Mutating a minibinder against a bacterial PTS sugar transporter subunit IIB

The target is the PTS sugar transporter subunit IIB from Erysipelotrichaceae.

Target sequence: MICDIRIDDRLIHGQVCGFWIPHHNLQRIVIVDDEIIHDAQRKTALKFGCPDKCKLSIFSTDSAADKFNRKIDEGIRVMILCQSSIPLLKLYEKGYHFKEITVGNMASKPDSTRIRKTLFVSKEEKEAFIKLSEYGVKIISQMVPSEPREDIIDEIRKG

Starting minibinder, the first template: DERDAVFKLFKHLLKVFKKLASKSAVQKFVDDIKRKYKKGKSEEALLKAMRSFLKKNKIRLTQRYDSSGKPVTATFKGPKGKSRSAKPRFKKKQ

Structure prediction before any mutation:
């Protein structure tokens, strides 16, 4: 079962470990990223930082599309986690279709505009969000489970 | 090599672990990790040994972020409120 598809550029951090893992009773987190898969040291640090009760997998967008279309999430509670909207658009266009994503932290970066206090979106990320929305994907801002879920596509379009 | 990446992480963090656990616990851990690495044990086995060391010594890992949300340090909190930090990234070997 895919419990959430989430953007947080911090990946494995205190809010995921302290709030989202227990909130969903997650058994696995799947990071989807086409660059991290080639960085052995970064993969190792991410795996080391993940709590023992929750397994961490790191897949390319190609591998993730194939694996999720084969329902590797069947019988386990899974969160898909990405650093931005770009790998999620790729995942969608490679044939793994989802209806909603949640957005946590996206830090300031070159060519970015501020949408929320901790949500900065580059031009390329904005285009990916818009394309996902055109496919019918809801873009929901929510930092922690206790906070309101807010559809933010209109704010992203204006930014 | 993923096994080599874990061994480099172990060496990088060892100075921090020496400040947060007893000398005997650290030595036992060093011996265990080196033995497993020399025997060709997997990346997962090496990571499990590192996480087991943290659990046995009640060391909690916390990632710190700057005001813009970028990661800057990994903080290890030991018993009695002791805390030590390490950078979240390793320098690549030439």

Every structure and every binding effect described here is a computational inference, not an experimental observation.

What happens if the binder loses a charge on its second helix? The mutation is D31->A, which swaps an acidic side chain for a small, uncharged one. In the template, D31 has no steady contact with the target.

Prediction: the mutation is tolerated, with predicted affinity essentially unchanged. A31 has no steady target contact either, so the likely reason is simply that this position lies outside the interface. The template stays as it was.

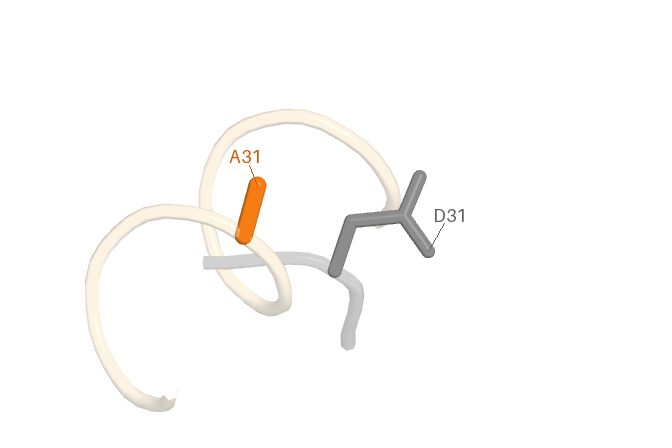
D31->A on the binder, with the old side chain in gray and the new one in orange; no target residue is close enough to be drawn in blue. Here and below, any dashes link polar atoms that lie close in one sampled model; the text goes by what most predictions agree on, which may be fewer bonds.

Can a charged side chain take the place of a greasy one on helix 3? The mutation is L47->E. The template's L47 packs against the target's K47 and F48, which share a helix.

Prediction: L47->E is damaging. The modelled pose is too uncertain to say what E47 touches. A plausible reason is that a charged group is a poor partner for the aromatic ring of the target's F48, even with a lysine nearby. The template is kept.

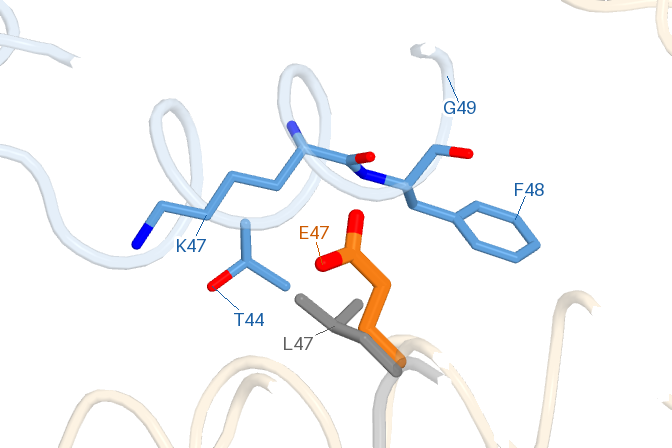
L47->E, laid onto the earlier design's pose, with the target's T44, K47, F48 and G49.

How does the binder respond to two polar amides near its start? This mutant combines D1->N, in the opening loop, with L9->Q, on helix 1. D1 has no steady target contact, while L9 packs on the target's T44 and F48.

Prediction: predicted affinity decreases. The new contacts cannot be read reliably, and the two mutations were not separated. Since only L9 was touching the target, the loss of its nonpolar side chain is the likelier cause. The pair is dropped.

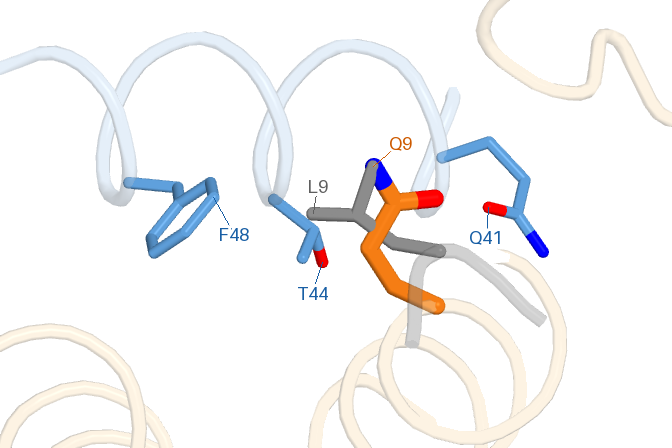
L9->Q on helix 1 of the binder, with the target's Q41, T44 and F48.

What if two nonpolar contacts become small and polar together? The mutations are L47->S, on helix 3, and F90->N, in the loop near the binder's end. L47 packs on the target's K47 and F48, and F90 on its Q41.

Prediction: this double mutant is damaging too. Neither new residue has a dependable modelled contact. Serine is smaller and more polar than leucine, which probably weakens the packing on F48, but the share owed to F90->N is unknown. The template does not change.

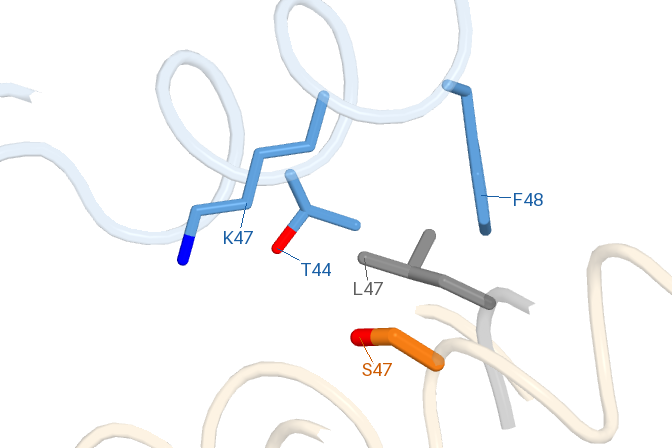
L47->S on helix 3 of the binder, with the target's T44, K47 and F48.

Does the far end of helix 3 need its leucine? The mutation is L54->T, exchanging a nonpolar side chain for a smaller, partly polar one. L54 packs on the target's F48.

Prediction: L54->T is tolerated, neither raising nor lowering predicted affinity noticeably. T54 makes only slight contact with F48. Other binder residues also pack on that ring, which may be why the loss costs so little. With no gain to keep, the template remains.

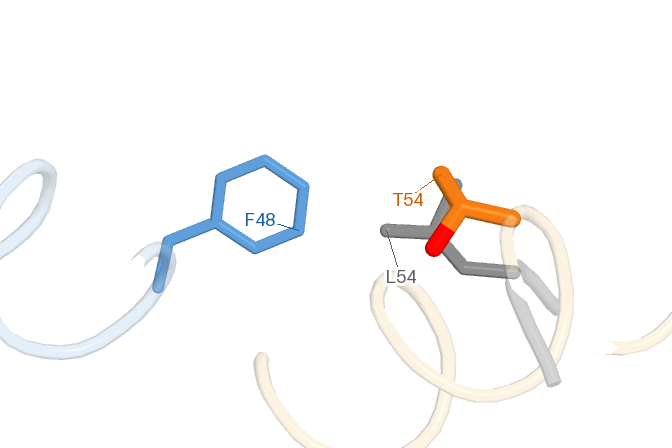
L54->T on the binder, with the target's F48.

Can one basic residue stand in for another? The mutation is R51->K, on helix 3. R51 forms a salt bridge with the target's D52, packs on F48 and D52, and its side chain hydrogen-bonds to the backbone of K47.

Prediction: R51->K is advantageous. K51 still packs on F48 and D52, and its side chain now hydrogen-bonds to the backbone of both K47 and C50, although the salt bridge is no longer seen. The added hydrogen bond may outweigh that loss. Elsewhere, the binder's F90 gains packing on A45. K51 joins the template.

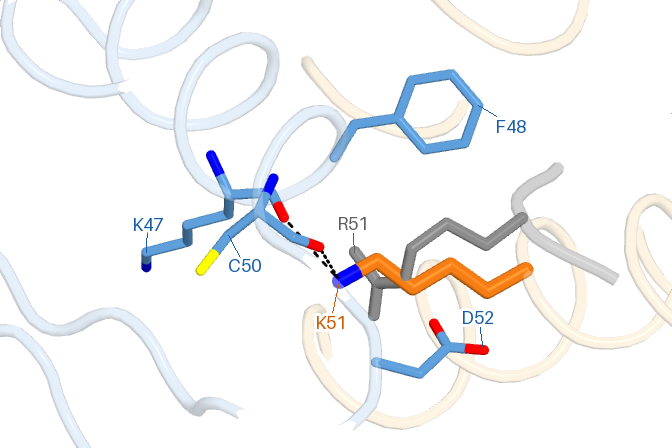
R51->K on the binder, with the target's K47, F48, C50 and D52.

How much does the loop near the binder's end depend on its side chains? This mutant pairs F90->A with K91->S. F90 now packs on the target's Q41, R42 and A45, and K91 lightly touches D39 and Q41.

Prediction: the pair is tolerated, and predicted affinity holds steady. A90 keeps only a faint contact with Q41, and S91 has none that lasts. Two neighbors take up some of the work, as Y65 packs on R10 and R89 on Q41, which may offset what is lost. The template carries on unchanged.

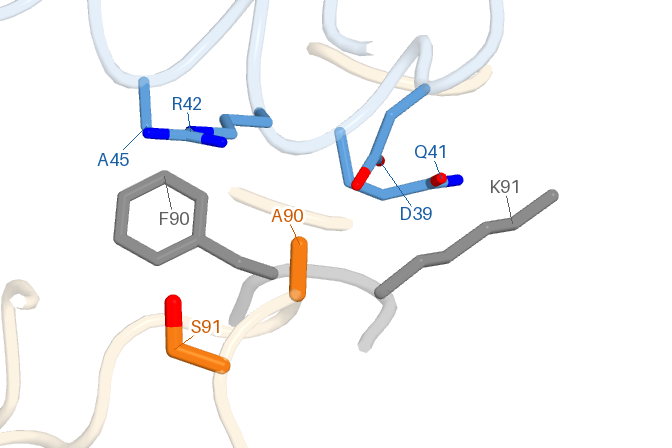
F90->A and K91->S on the binder, with the target's D39, Q41, R42 and A45.

What if helix 3 trades two acids for an amide and an aromatic ring? The mutations are E43->Q and E44->F. E43 packs on the target's K47 and forms a salt bridge with it, while E44 only brushes K55.

Prediction: predicted affinity decreases. F44 does gain packing on K43, T44 and K47, but Q43 is left with weak contacts to A40 and T44, and the whole pose shifts. Helix 1 loses contacts as well, including the salt bridge from E2 to K43. Removing negative charge beside a lysine-rich surface is a reasonable explanation, though the two mutations cannot be told apart. Both are discarded.

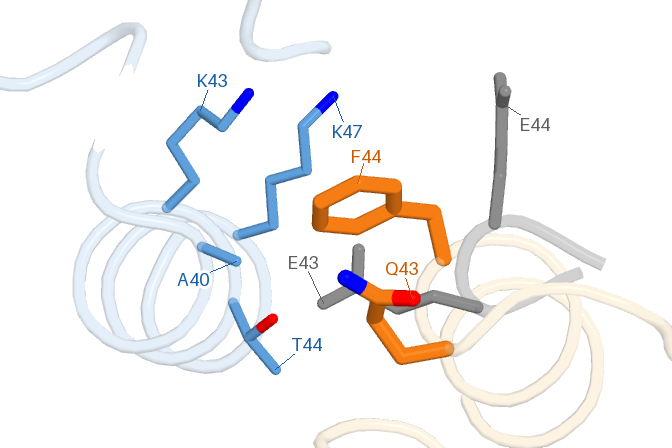
E43->Q and E44->F, with the old binder laid onto the new pose and the target's A40, K43, T44 and K47.

Does a tyrosine on strand 1 need its hydroxyl? The mutation is Y65->F. The side chain of Y65 hydrogen-bonds to the backbone of the target's I12.

Prediction: Y65->F is tolerated, with no clear change in predicted affinity. F65 cannot make that hydrogen bond and only grazes R10 and I12, while F90 loses its packing on A45. The contacts look poorer, and they do not explain why the result is neutral. Y65 stays in the template.

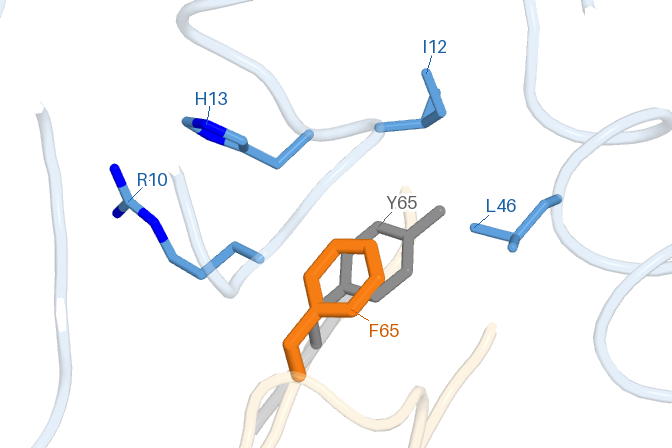
Y65->F on the binder, with the target's R10, I12, H13 and L46.

Would another aromatic ring help the loop near the binder's end? The mutation is K91->F. K91 has only light contact with the target's D39 and Q41.

Prediction: the effect is neutral. F91 packs on A45, and Y65 gains packing on R10, yet predicted affinity barely moves. Aromatic rings already sit nearby in this loop, so one more may add little. The template keeps K91.

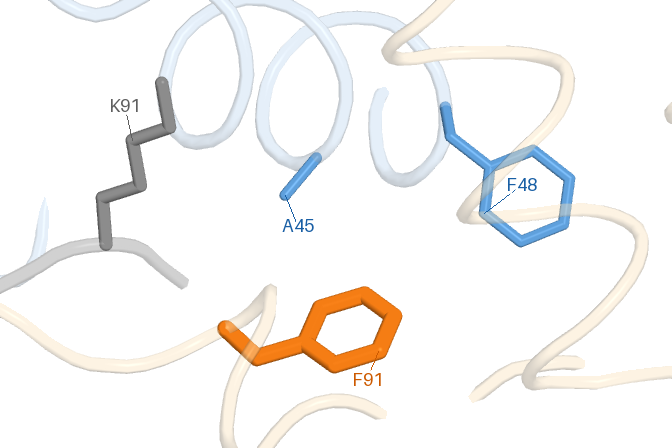
K91->F, with the old binder laid onto the new pose and the target's A45 and F48.

Can the nonpolar side chains around the target's F48 be resized? This mutant joins L9->V, on helix 1, to L54->Y, on helix 3. L9 packs on T44 and F48, and L54 on F48.

Prediction: the combination is severely damaging. No trustworthy contacts emerge for V9 or Y54. Both replacements change the bulk available to F48, one smaller and one larger, so a poorer fit is the likely reason, but which mutation does more harm is unresolved. The template is untouched.

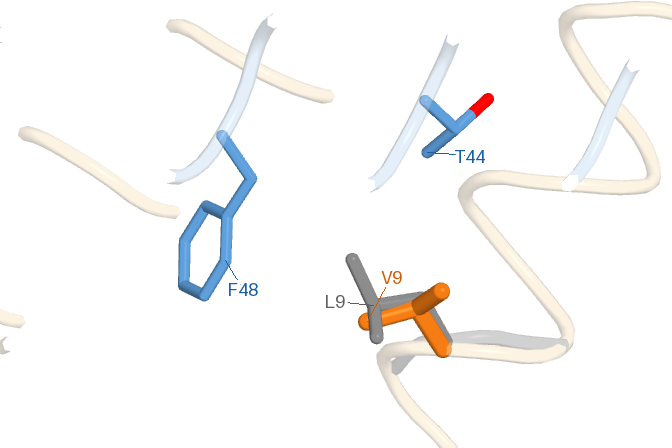
L9->V, laid onto the earlier design's pose, with the target's T44 and F48.

What about a flexible nonpolar side chain on helix 1 and a new ring in the loop near the binder's end? The mutations are L9->M and R89->Y. L9 packs on the target's T44 and F48, and R89 lightly touches Q41.

Prediction: the pair is advantageous. M9 keeps the packing on both T44 and F48, while Y89 packs on A45. The clearest new contact is the one from Y89, whose aromatic ring suits a small nonpolar neighbor, though the two mutations were not tested apart. Both enter the template.

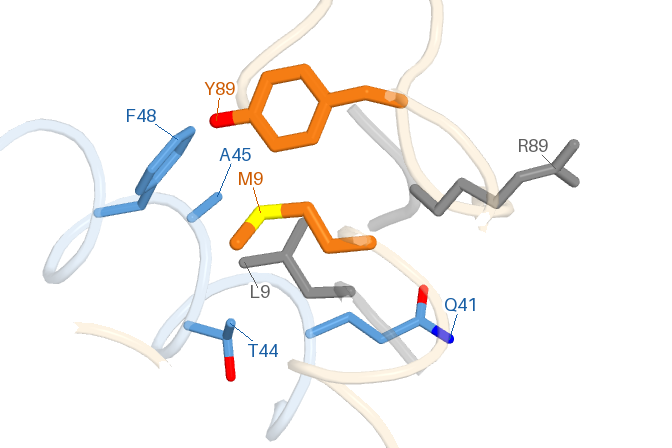
L9->M and R89->Y on the binder, with the target's Q41, T44, A45 and F48.

Does a negative charge suit the loop after strand 1? The mutation is S67->E. S67 has a light contact with the target's D9.

Prediction: predicted affinity increases. E67 lightly touches both D9 and R10. Attraction to the basic R10 could help, but D9 is acidic and the contacts are weak, so the cause remains uncertain. Around it, P88 gains packing on A45 and Y89 on Q41, while Y65 loses its hydrogen bond to I12 and F90 its packing on Q41. E67 becomes part of the template.

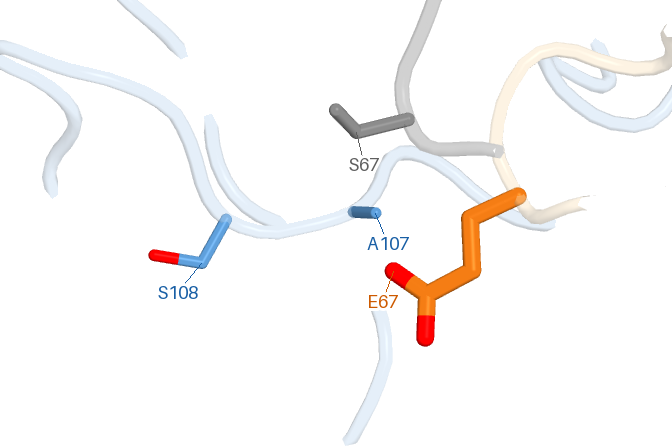
S67->E on the binder, with the target's A107 and S108.

What if the charge at position 43 is reversed? The mutation is E43->K, on helix 3. E43 packs on the target's K47 and forms a salt bridge with it.

Prediction: E43->K is severely damaging. The model gives no dependable contacts for K43. Here the likely reason is plain: two positive charges repel, where the template had an opposite pair. The template keeps E43.

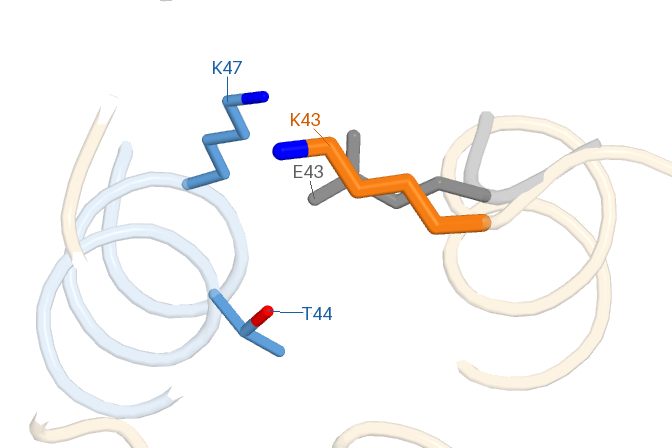
E43->K, laid onto the earlier design's pose, with the target's T44 and K47.

Can helix 1 take a shorter side chain while strand 1 takes an acid? The mutations are M9->V and Q63->D. M9 packs on the target's T44 and F48. Q63 packs on G49, and its side chain hydrogen-bonds to the backbone of A45.

Prediction: predicted affinity decreases sharply. V9 still packs on T44 but no longer on F48, and D63 keeps only weak contacts with I12 and H13. The pose shifts, and E44 loses a salt bridge with K55. Shorter side chains at both positions probably reach less of the target, though the blame cannot be divided. Neither mutation is kept.

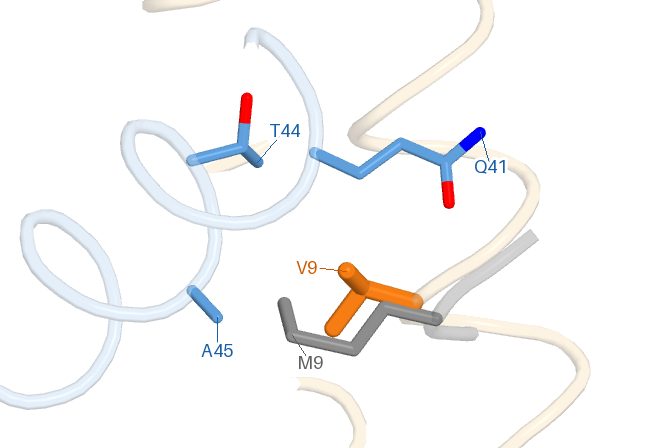
M9->V, with the old binder laid onto the new pose and the target's Q41, T44 and A45.

Does helix 3 gain from arginine while strand 1 gives up a hydroxyl? This mutant combines K55->R with Y65->F. K55 has no steady target contact, and Y65 now packs on the target's I12, H13 and L46.

Prediction: the pair is advantageous. R55 forms a salt bridge with D52, and F65 packs on A45 and L46. The new pairing of opposite charges is a likely contributor. Y65->F alone was neutral in an earlier template, but that does not settle its share here. A few helix 1 contacts are lost, while the loop after strand 1 gains some with R42. Both mutations are carried forward.

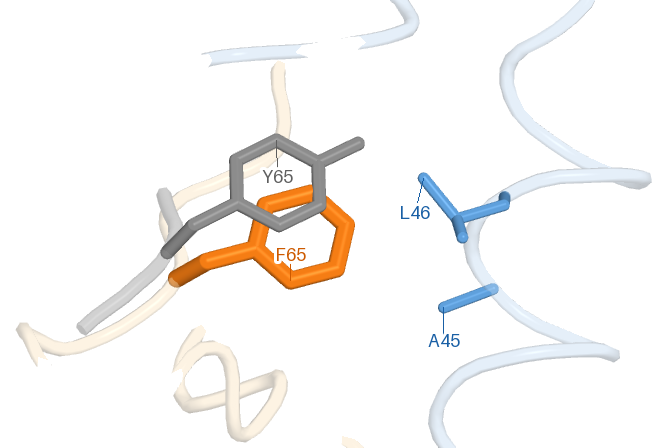
Y65->F, with the old binder laid onto the new pose and the target's A45 and L46.

Can proline replace the glutamine on strand 1? The mutation is Q63->P. The side chain of Q63 hydrogen-bonds to the backbone of the target's A45.

Prediction: Q63->P is damaging. P63 makes only marginal contact with I12 and G49, and both F65 and F90 lose their packing on A45. Proline's side chain cannot form hydrogen bonds, which probably accounts for part of the drop. Q63 is retained.

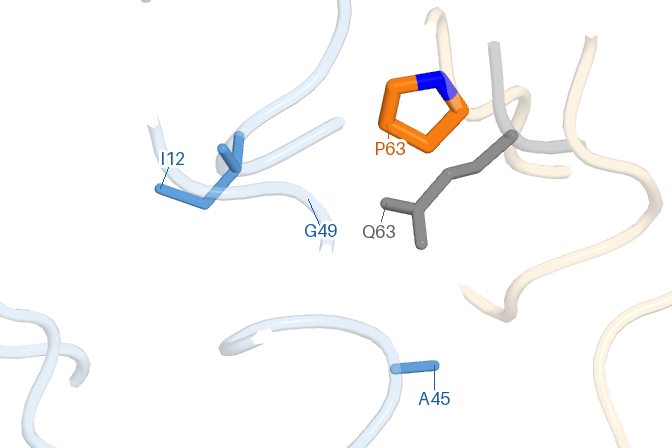
Q63->P on the binder, with the target's I12, A45 and G49.

Is any nonpolar side chain enough at position 47? The mutation is L47->V, on helix 3. L47 packs on the target's K47 and F48.

Prediction: L47->V is severely damaging. V47 still packs on K47 but loses F48, and F65 gives up its packing on A45 and L46. Valine is nonpolar but smaller than leucine, so it may not fill the space beside F48. The template keeps L47.

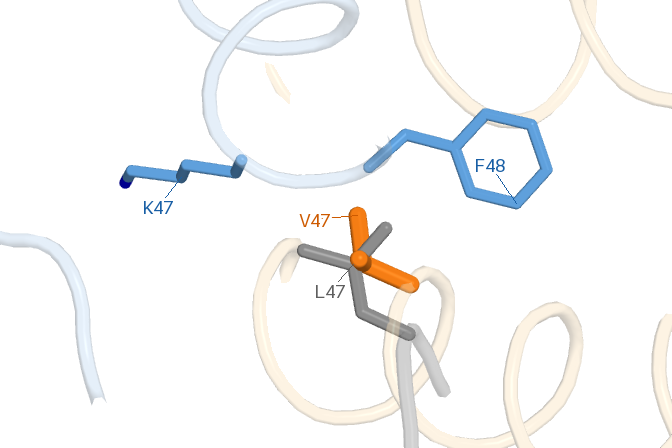
L47->V on the binder, with the target's K47 and F48.

The best design overall is therefore the template that carries R51->K, L9->M, R89->Y, S67->E, K55->R and Y65->F. Its predicted affinity is far higher than that of the starting binder.

Final minibinder: DERDAVFKMFKHLLKVFKKLASKSAVQKFVDDIKRKYKKGKSEEALLKAMKSFLRKNKIRLTQRFDESGKPVTATFKGPKGKSRSAKPYFKKKQ

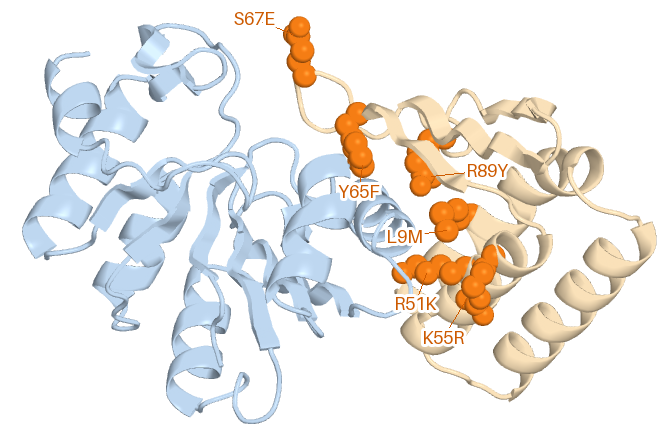
The whole final complex, with the target in pale blue, the binder in pale orange, and the side chains that differ from the start as orange spheres.

What does this target want from a binder? The predictions favor a nonpolar patch around the target's F48, ringed by charges that match its own. Position 47 of the binder is the most demanding: leucine is favored, and glutamate, valine and, in a pair, serine all do worse. Position 9 seems to want a long nonpolar side chain, leucine or methionine, since glutamine and valine appear only in losing pairs. Position 54 is more forgiving, as threonine is tolerated there.

Near the target's K47, position 43 should stay acidic; lysine there is the clearest thing to avoid. Toward the target's D52, basic residues suit positions 51 and 55, with lysine favored over arginine at 51 and arginine appearing at 55 in a winning pair. On strand 1, glutamine at 63 is worth keeping for its hydrogen bond to the backbone of A45, and an aromatic residue fits at 65.

The loop near the binder's end is looser. Tyrosine at 89 came in with a winning pair, but losing the ring at 90 along with K91 was tolerated, and adding one at 91 brought nothing. Glutamate at 67 is favored for reasons the contacts leave unclear. Overall, the predictions favor protecting the packing on F48 and the charge pairing first, and adjusting the edges afterward.